User: The target is a DUF465 domain-containing protein from Alphaproteobacteria: MDDSNSNEPLLPSKETLLAELVQLRARHAELEGALLDAQESGRPDLLEIARLKKLKLSVKDRIAWVEDALTPDIIA

The starting design is a 90-residue minibinder: QETEKEEIILIALRAIAKMARGFIRKMREIEREERRERRRRRRRRRRHHHHHHHGSKRERRLRMKKKMMREFKRGVAGIAQIVLIILSNS

Modelled complex:
Amino acid sequence: MDDSNSNEPLLPSKETLLAELVQLRARHAELEGALLDAQESGRPDLLEIARLKKLKLSVKDRIAWVEDALTPDIIA
Amino acid sequence: QETEKEEIILIALRAIAKMARGFIRKMREIEREERRERRRRRRRRRRHHHHHHHGSKRERRLRMKKKMMREFKRGVAGIAQIVLIILSNS
């Protein structure tokens, strides 16, 4: 049996999910700042603003998924 | 197991420190711009000129400061909550 290469981790651990959650929250804060800068610019770029909003939503969705994956520890 | 928890706490502290430095840097930039505007207004008063759009600019900056503070507090609180969970479970 070869295990020289793993395609992906089998299942994220609680610690891995918590580390990802920290990175996601920091990423969300970065996107909020970038969005503020783009919206307050003297030359707002509507395409860039839309792209940043989509990225922010994607990060928010990922945060929700990670929090759900952690929920059984909180409830059970 | 303890090493993994310590690693996550270090990652969280590093993220908070980065966010705090960015927040302070931006606040200082806004304050420098406010100082420059005050100097321009003083020069105009000496020459009996009227102000242009200062009220609108000041309101926009105050709004931006408030939004920045809110987002900073939210971000730090979210990360701090993760750290508290880890510490309470040790």
């Amino acid at each position: 049996m070869d295990d020289s290469n793993s395609n992906e981790p089998l299942l994220p651990s609680k610690e891995t999910l918590l580390a990802e959650l920290v990175q996601l929250r920091a990423r969300h804060a970065e996107l909020e700042g970038a969005l503020l800068d783009a919206q307050e610019s003297g030359r707002p770029d509507l395409l860039e603003i839309a792209r940043l909003k989509k990225l922010k939503l994607s990060v928010k969705d990922r945060i929700a998924w990670v929090e759900d994956a952690l929920t059984p520890d909180i409830i059970a | 197991q303890e090493t993994e928890k310590e690693e996550i706490i270090l990652i969280a502290l590093r993220a908070i420190a980065k966010m705090a430095r960015g927040f302070i840097r931006k606040m200082r930039e806004i304050e420098r711009e406010e100082r420059r505007e005050r100097r321009r207004r003083r020069r105009r008063r000496r020459r009996h000129h009227h102000h242009h759009h200062h009220g609108s600019k000041r309101e926009r900056r105050l709004r931006m400061k408030k939004k920045m503070m809110r987002e900073f507090k939210r971000g730090v609180a979210g990360i701090a909550q993760i750290v508290l969970i880890i510490l309470s479970n040790s």

Where does it sit?

Reply: Its two helices lie along a helical stretch of the target, from E15 to E40. The target offers nonpolar L18, L21, V22, A26, A29 and L36, interspersed with R25 and acids such as E32 and D37. All structures and binding effects here come from computation rather than experiment. Each round compares one binder replacement with the parent, the best design so far.

User: Does E71A leave predicted binding intact?

Reply: Yes, and it greatly improves predicted binding. In the binder's second helix, E71 presses against target E32, acid against acid. Alanine keeps the contact without the charge, which probably relieves repulsion. Binder R74 also gains a salt bridge to E32, and binder I79 reaches target A26. This becomes the parent.

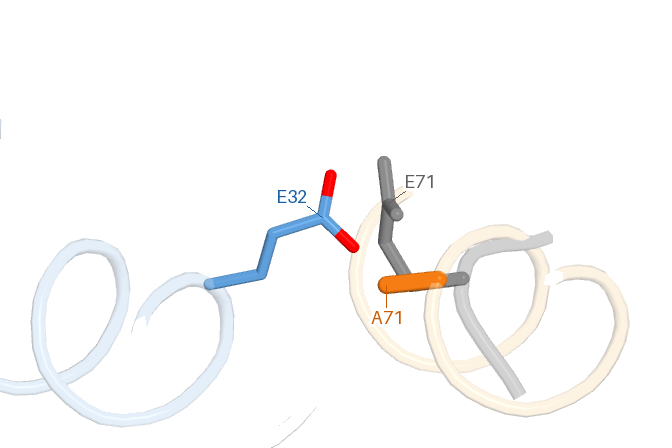
E71A beside target E32, with the old side chain gray, the new one orange and target residues blue. Only one of the repeated predictions is pictured each time, with dashes for its possible hydrogen bonds; the text counts only contacts that most of the models share.

User: Is M68E worth synthesizing if I go by predicted affinity?

Reply: No, it is predicted to bind far worse. M68, in the second helix, rests on target L36, whereas the glutamate variant has no reliable placement. A negative charge likely suits neither that leucine nor the acids nearby.

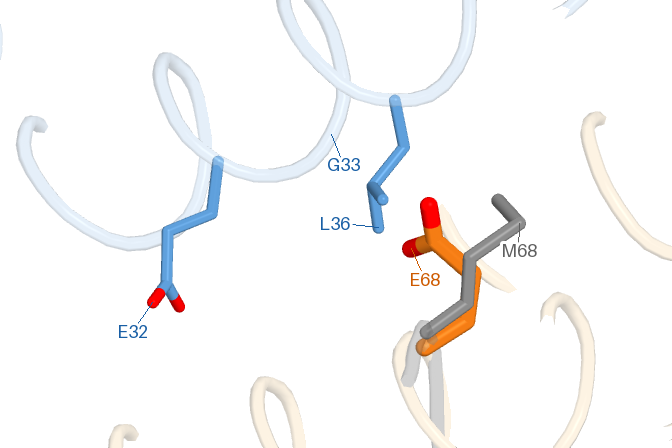
M68E laid onto the parent's pose, with target E32, G33 and L36.

User: Suppose I79M were present. Would this be expected to be a poorer binder?

Reply: Yes, a poorer one by prediction. Second-helix I79 touches target A26, and methionine spreads across V22, R25 and A26. Binder K18 gains contact with target E30, but binder M19 leaves target A26 and binder A71 leaves target E32. The longer chain may disturb how the helices sit.

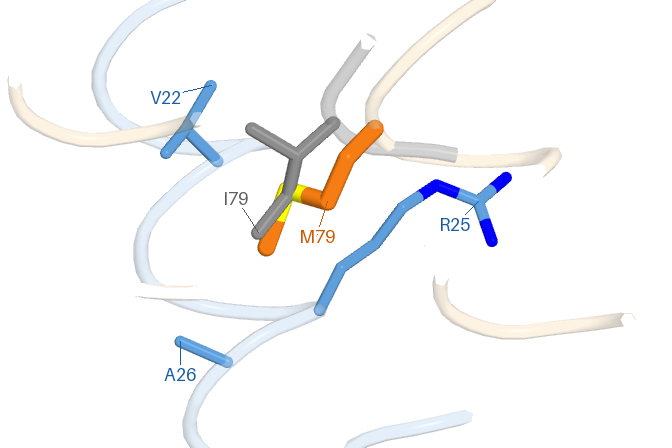
I79M with target V22, R25 and A26.

User: Is I11L predicted to make the binder stick better?

Reply: Yes, it improves modelled binding. In the first helix, I11 only grazes target V22 and Q23, while leucine settles against both and A19. Branching farther from the backbone seems to put its nonpolar bulk within reach. I11L joins E71A in the parent.

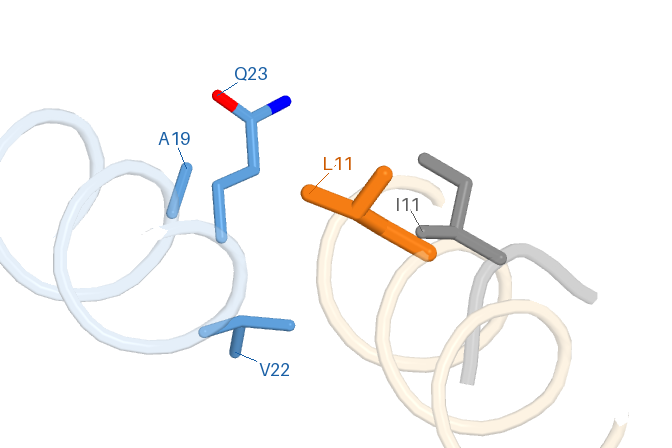
I11L with target A19, V22 and Q23.

User: Does I82N show enhanced computed affinity over the parent?

Reply: No, predicted affinity is greatly diminished. Second-helix I82 nestles against target L18, L21 and V22. With asparagine, no dependable arrangement emerges, plausibly because a small polar amide cannot fit this greasy patch as isoleucine does.

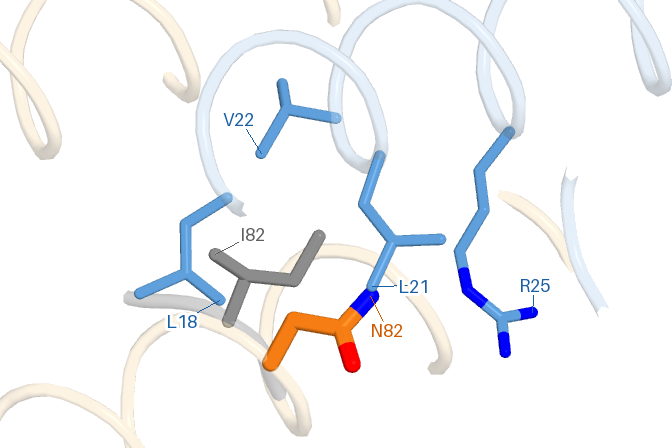
I82N with target L18, L21, V22 and R25.

User: Does modelled binding survive Q81E?

Reply: Yes, it is essentially untouched in the prediction. Second-helix Q81 has no lasting target contact. Glutamate forms a salt bridge with target R25, which also hydrogen-bonds to the backbone of binder G78. The cost of shedding water may offset these gains, and the parent keeps Q81.

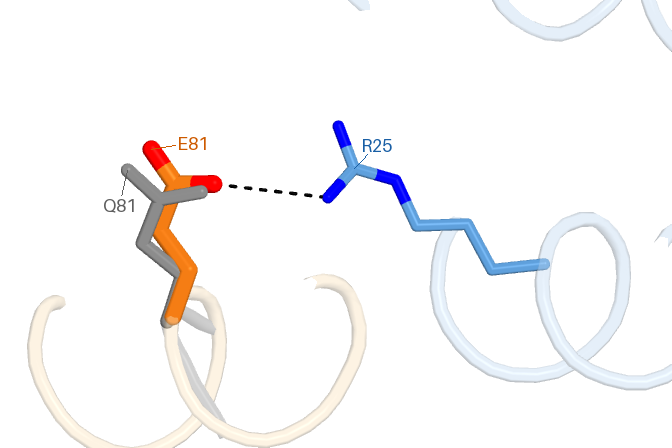
Q81E with target R25.

User: Is I86Y worth making, judging by predicted binding?

Reply: No, it is expected to bind much worse. Near the second helix's end, both isoleucine and tyrosine touch target L18. With tyrosine, however, binder I82 loses L18 and picks up target R25, suggesting that the bulky ring displaces its neighbor from the nonpolar patch.

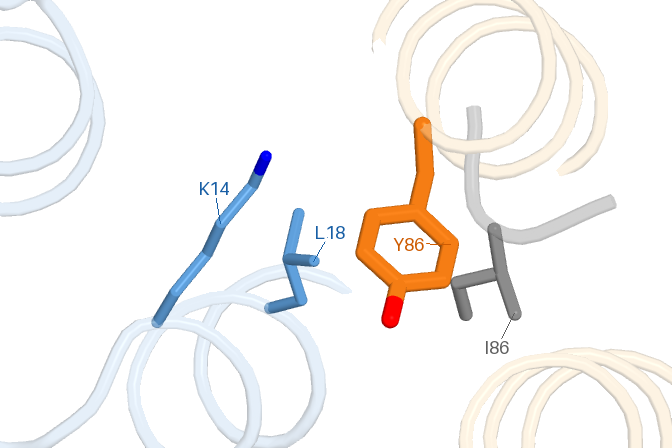
I86Y with target K14 and L18.

User: Suppose I82M were present. Would computed binding suffer?

Reply: Yes, severely, according to the prediction. Isoleucine's hold on target L18, L21 and V22 gives way to an uncertain placement. Methionine is nonpolar yet fares as badly as asparagine, so the compact branched shape probably matters too.

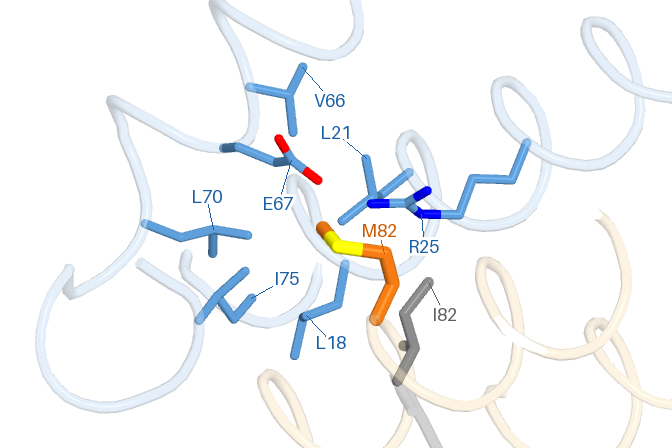
I82M laid onto the parent's pose, with target residues including L18, L21 and R25.

User: Is E4K expected to help the binder stick?

Reply: No, modelled binding stays roughly where it was. E4, early in the first helix, touches the like-charged target E15. Lysine keeps the contact and removes the mismatch but forms no salt bridge. Perhaps water screens the charges at this edge of the site. E4 stays.

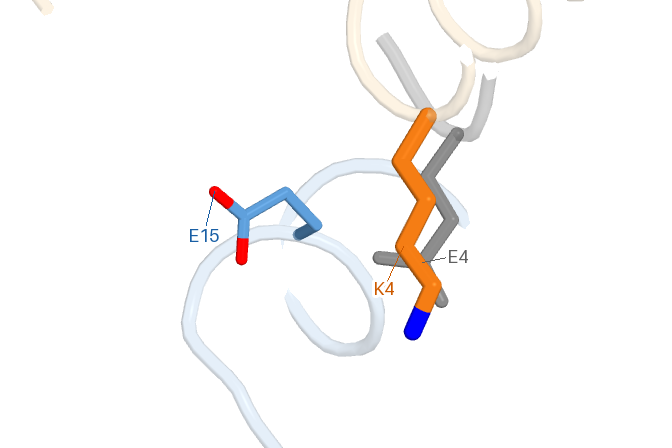
E4K with target E15.

User: Does N89G enhance predicted affinity over the parent?

Reply: No, computed affinity is comparable. At the tip of the second helix, N89 merely brushes target K14, and glycine makes no persistent contact. There seems to be little to lose here, and the parent stands.

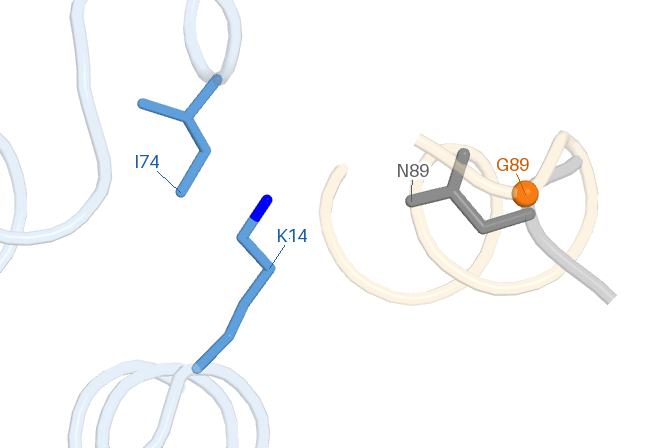
N89G with target K14 and I74.

User: Does I79A leave modelled binding intact?

Reply: No, it badly impairs predicted binding. In this parent, I79 lies against target R25 and A26, while the alanine variant has no trustworthy docking. A methyl group probably leaves that space unfilled.

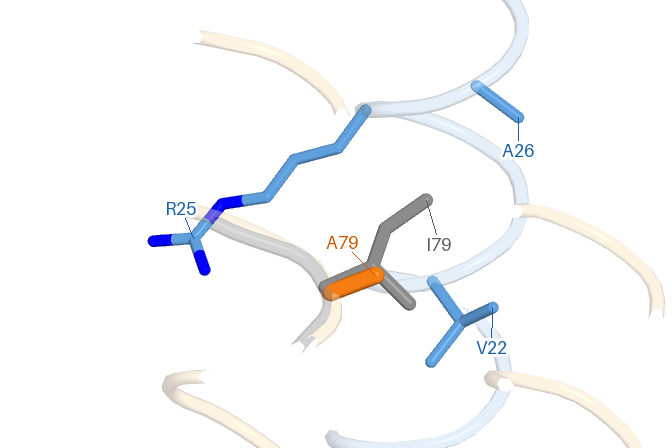
I79A with target V22, R25 and A26.

User: Would M68I be worth synthesizing?

Reply: No, it is predicted to bind less well. Methionine rests on target L36, which isoleucine hardly reaches. Both are nonpolar, so the likely cause is a shorter chain that branches close to the backbone.

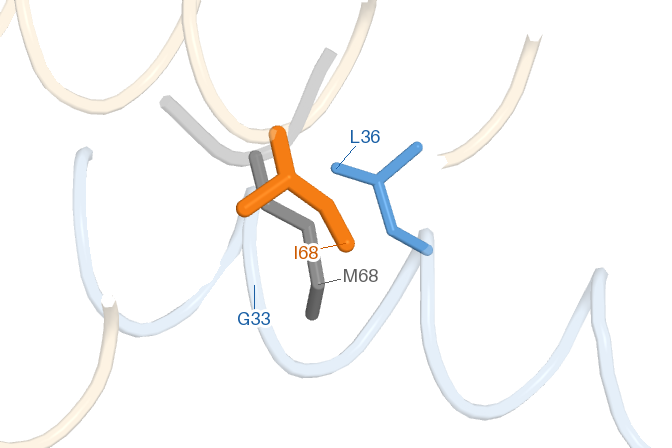
M68I with target G33 and L36.

User: Would I79W be expected to make this a poorer binder?

Reply: Yes, a far poorer one by prediction. Isoleucine sits on target R25 and A26, but with tryptophan the complex cannot be modelled with confidence. The ring may be too large. Together with alanine and methionine, this suggests a space closely matched to isoleucine.

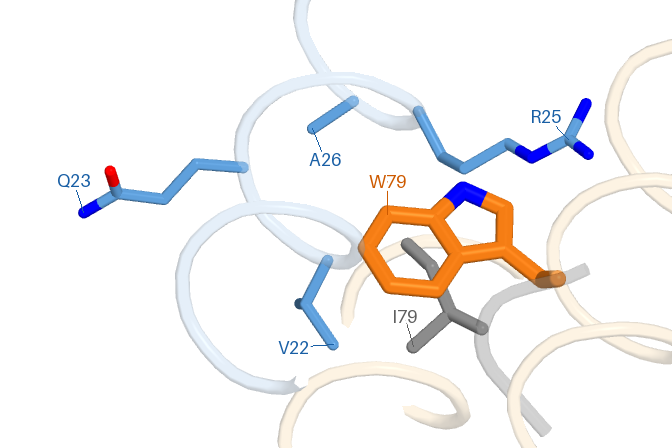
I79W with target V22, Q23, R25 and A26.

User: Is R74Y predicted to make it stick better?

Reply: No, it makes modelled binding worse. Second-helix R74 forms a salt bridge with target E32, and tyrosine holds no steady contact. Losing the positive partner for that acid is the likely cost.

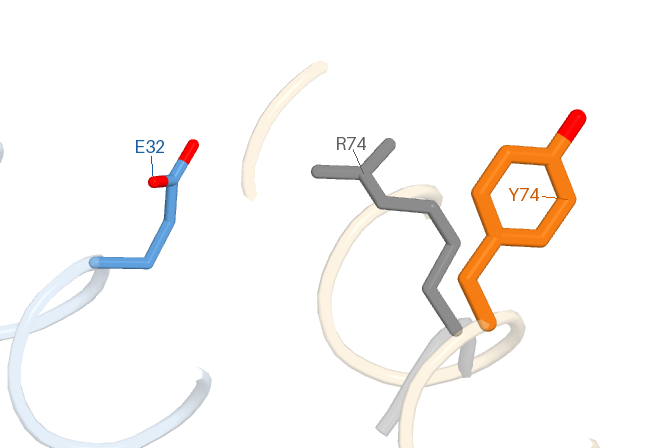
R74Y with target E32.

User: Is computed affinity enhanced with K18H?

Reply: No, it is predicted to be comparable. First-helix K18 only skims target E30 in this parent. Histidine hydrogen-bonds to it, but that may be worth little when water can do the same. K18 stays.

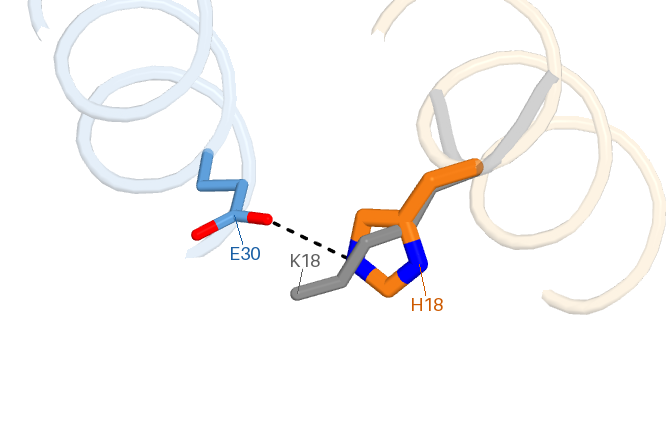
K18H with target E30.

User: Does A71I preserve modelled binding?

Reply: Yes, and predicted binding improves. Alanine touches target E32, while isoleucine also reaches A29. Binder M19 gives up A29, and binder K26 loses its packing against target D37. More nonpolar coverage without a negative charge apparently outweighs those losses. The parent now carries L11 and I71.

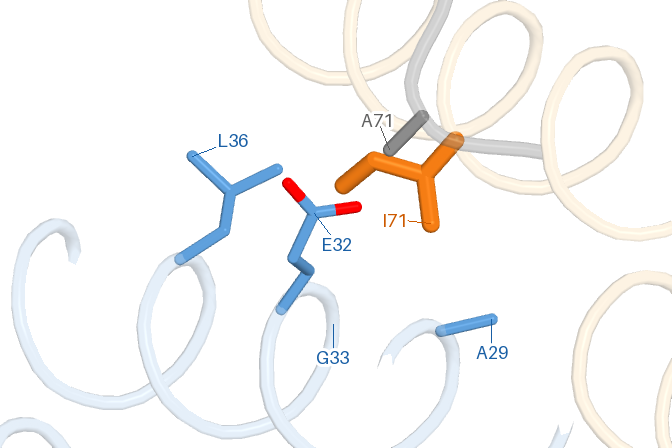
A71I with target A29, E32, G33 and L36.

User: Is E4Q worth synthesizing if my goal is higher predicted affinity?

Reply: Probably not, as computed binding looks unchanged. Glutamine keeps the contact with target E15 and removes the like-charge pairing. As with lysine, charge at this position seems to matter little, so E4 remains.

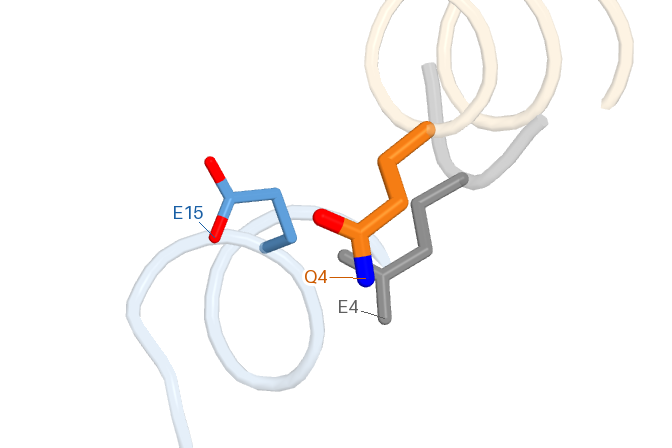
E4Q with target E15.

User: Suppose M68Q were present. Would the design be predicted to bind less well?

Reply: No, it is expected to be about as good as before. Methionine now touches target G33 and L36. Glutamine keeps L36, loses G33 and hydrogen-bonds to target D37. Set beside glutamate and isoleucine, tried on earlier parents, this suggests a need for reach without negative charge. M68 stays.

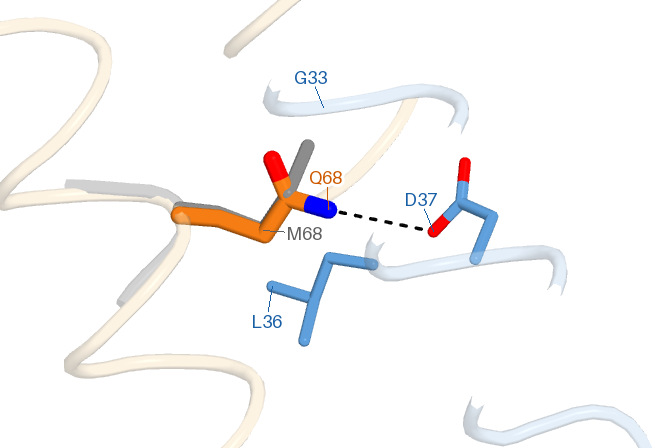
M68Q with target G33, L36 and D37.

User: Is K26R expected to make the binder stick better?

Reply: No, predicted binding stays about level. First-helix K26 forms a salt bridge with target D37. Arginine keeps it, leans on target G33 and D37, and hydrogen-bonds to the G33 backbone. Binder K18 gains a salt bridge to target E30, and binder M19 moves from target A26 to A29. Meanwhile, binder M64 and M68 lose target D37 and G33, respectively. The gains and losses may cancel, and K26 stays.

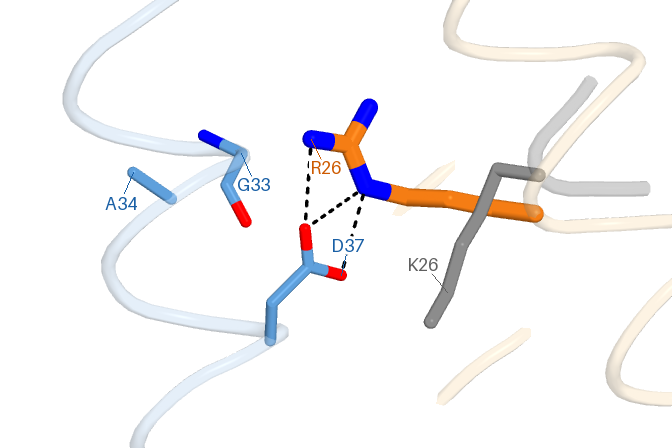
K26R with target G33, A34 and D37.

User: Which design comes out best overall?

Reply: The one carrying I11L+E71I, with position 71 reached by way of alanine. It is predicted to bind far better than the start, and its interface is modelled with confidence.

Its sequence is: QETEKEEIILLALRAIAKMARGFIRKMREIEREERRERRRRRRRRRRHHHHHHHGSKRERRLRMKKKMMRIFKRGVAGIAQIVLIILSNS

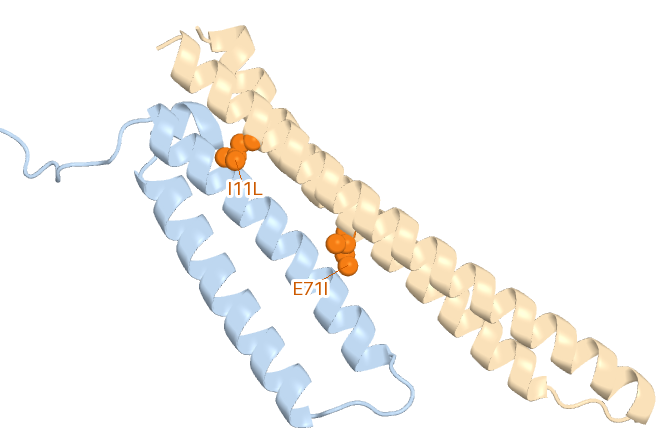
The whole final complex, with the target pale blue, the binder pale orange and side chains that differ from the start as orange spheres.

User: What does this target want from a binder?

Reply: The predictions favor well-fitted nonpolar side chains along the target helix. Binder I82 covers target L18, L21 and V22, and binder I79 covers target R25 and A26. Isoleucine beats every alternative tried at both positions, and it beats tyrosine at nearby 86. Leucine is favored at binder 11, against target A19, V22 and Q23, and isoleucine at binder 71, against target A29 and E32. Binder 68 appears to need a long, uncharged chain, methionine or glutamine, to reach target L36.

Among charged binder residues, arginine at 74 is favored over tyrosine, although its bridge to target E32 is not an evident feature of the final model. There, binder K26 pairs with target D37, and binder R60, which is never varied, pairs with target E40.

The predictions argue against acids at binder 68 and 71, large rings at 79 and 86, and shrinking or lengthening the side chains at 79 and 82. The replacements tried at binder 4, 18, 26, 81 and 89 barely change computed binding, even when they add a hydrogen bond or salt bridge.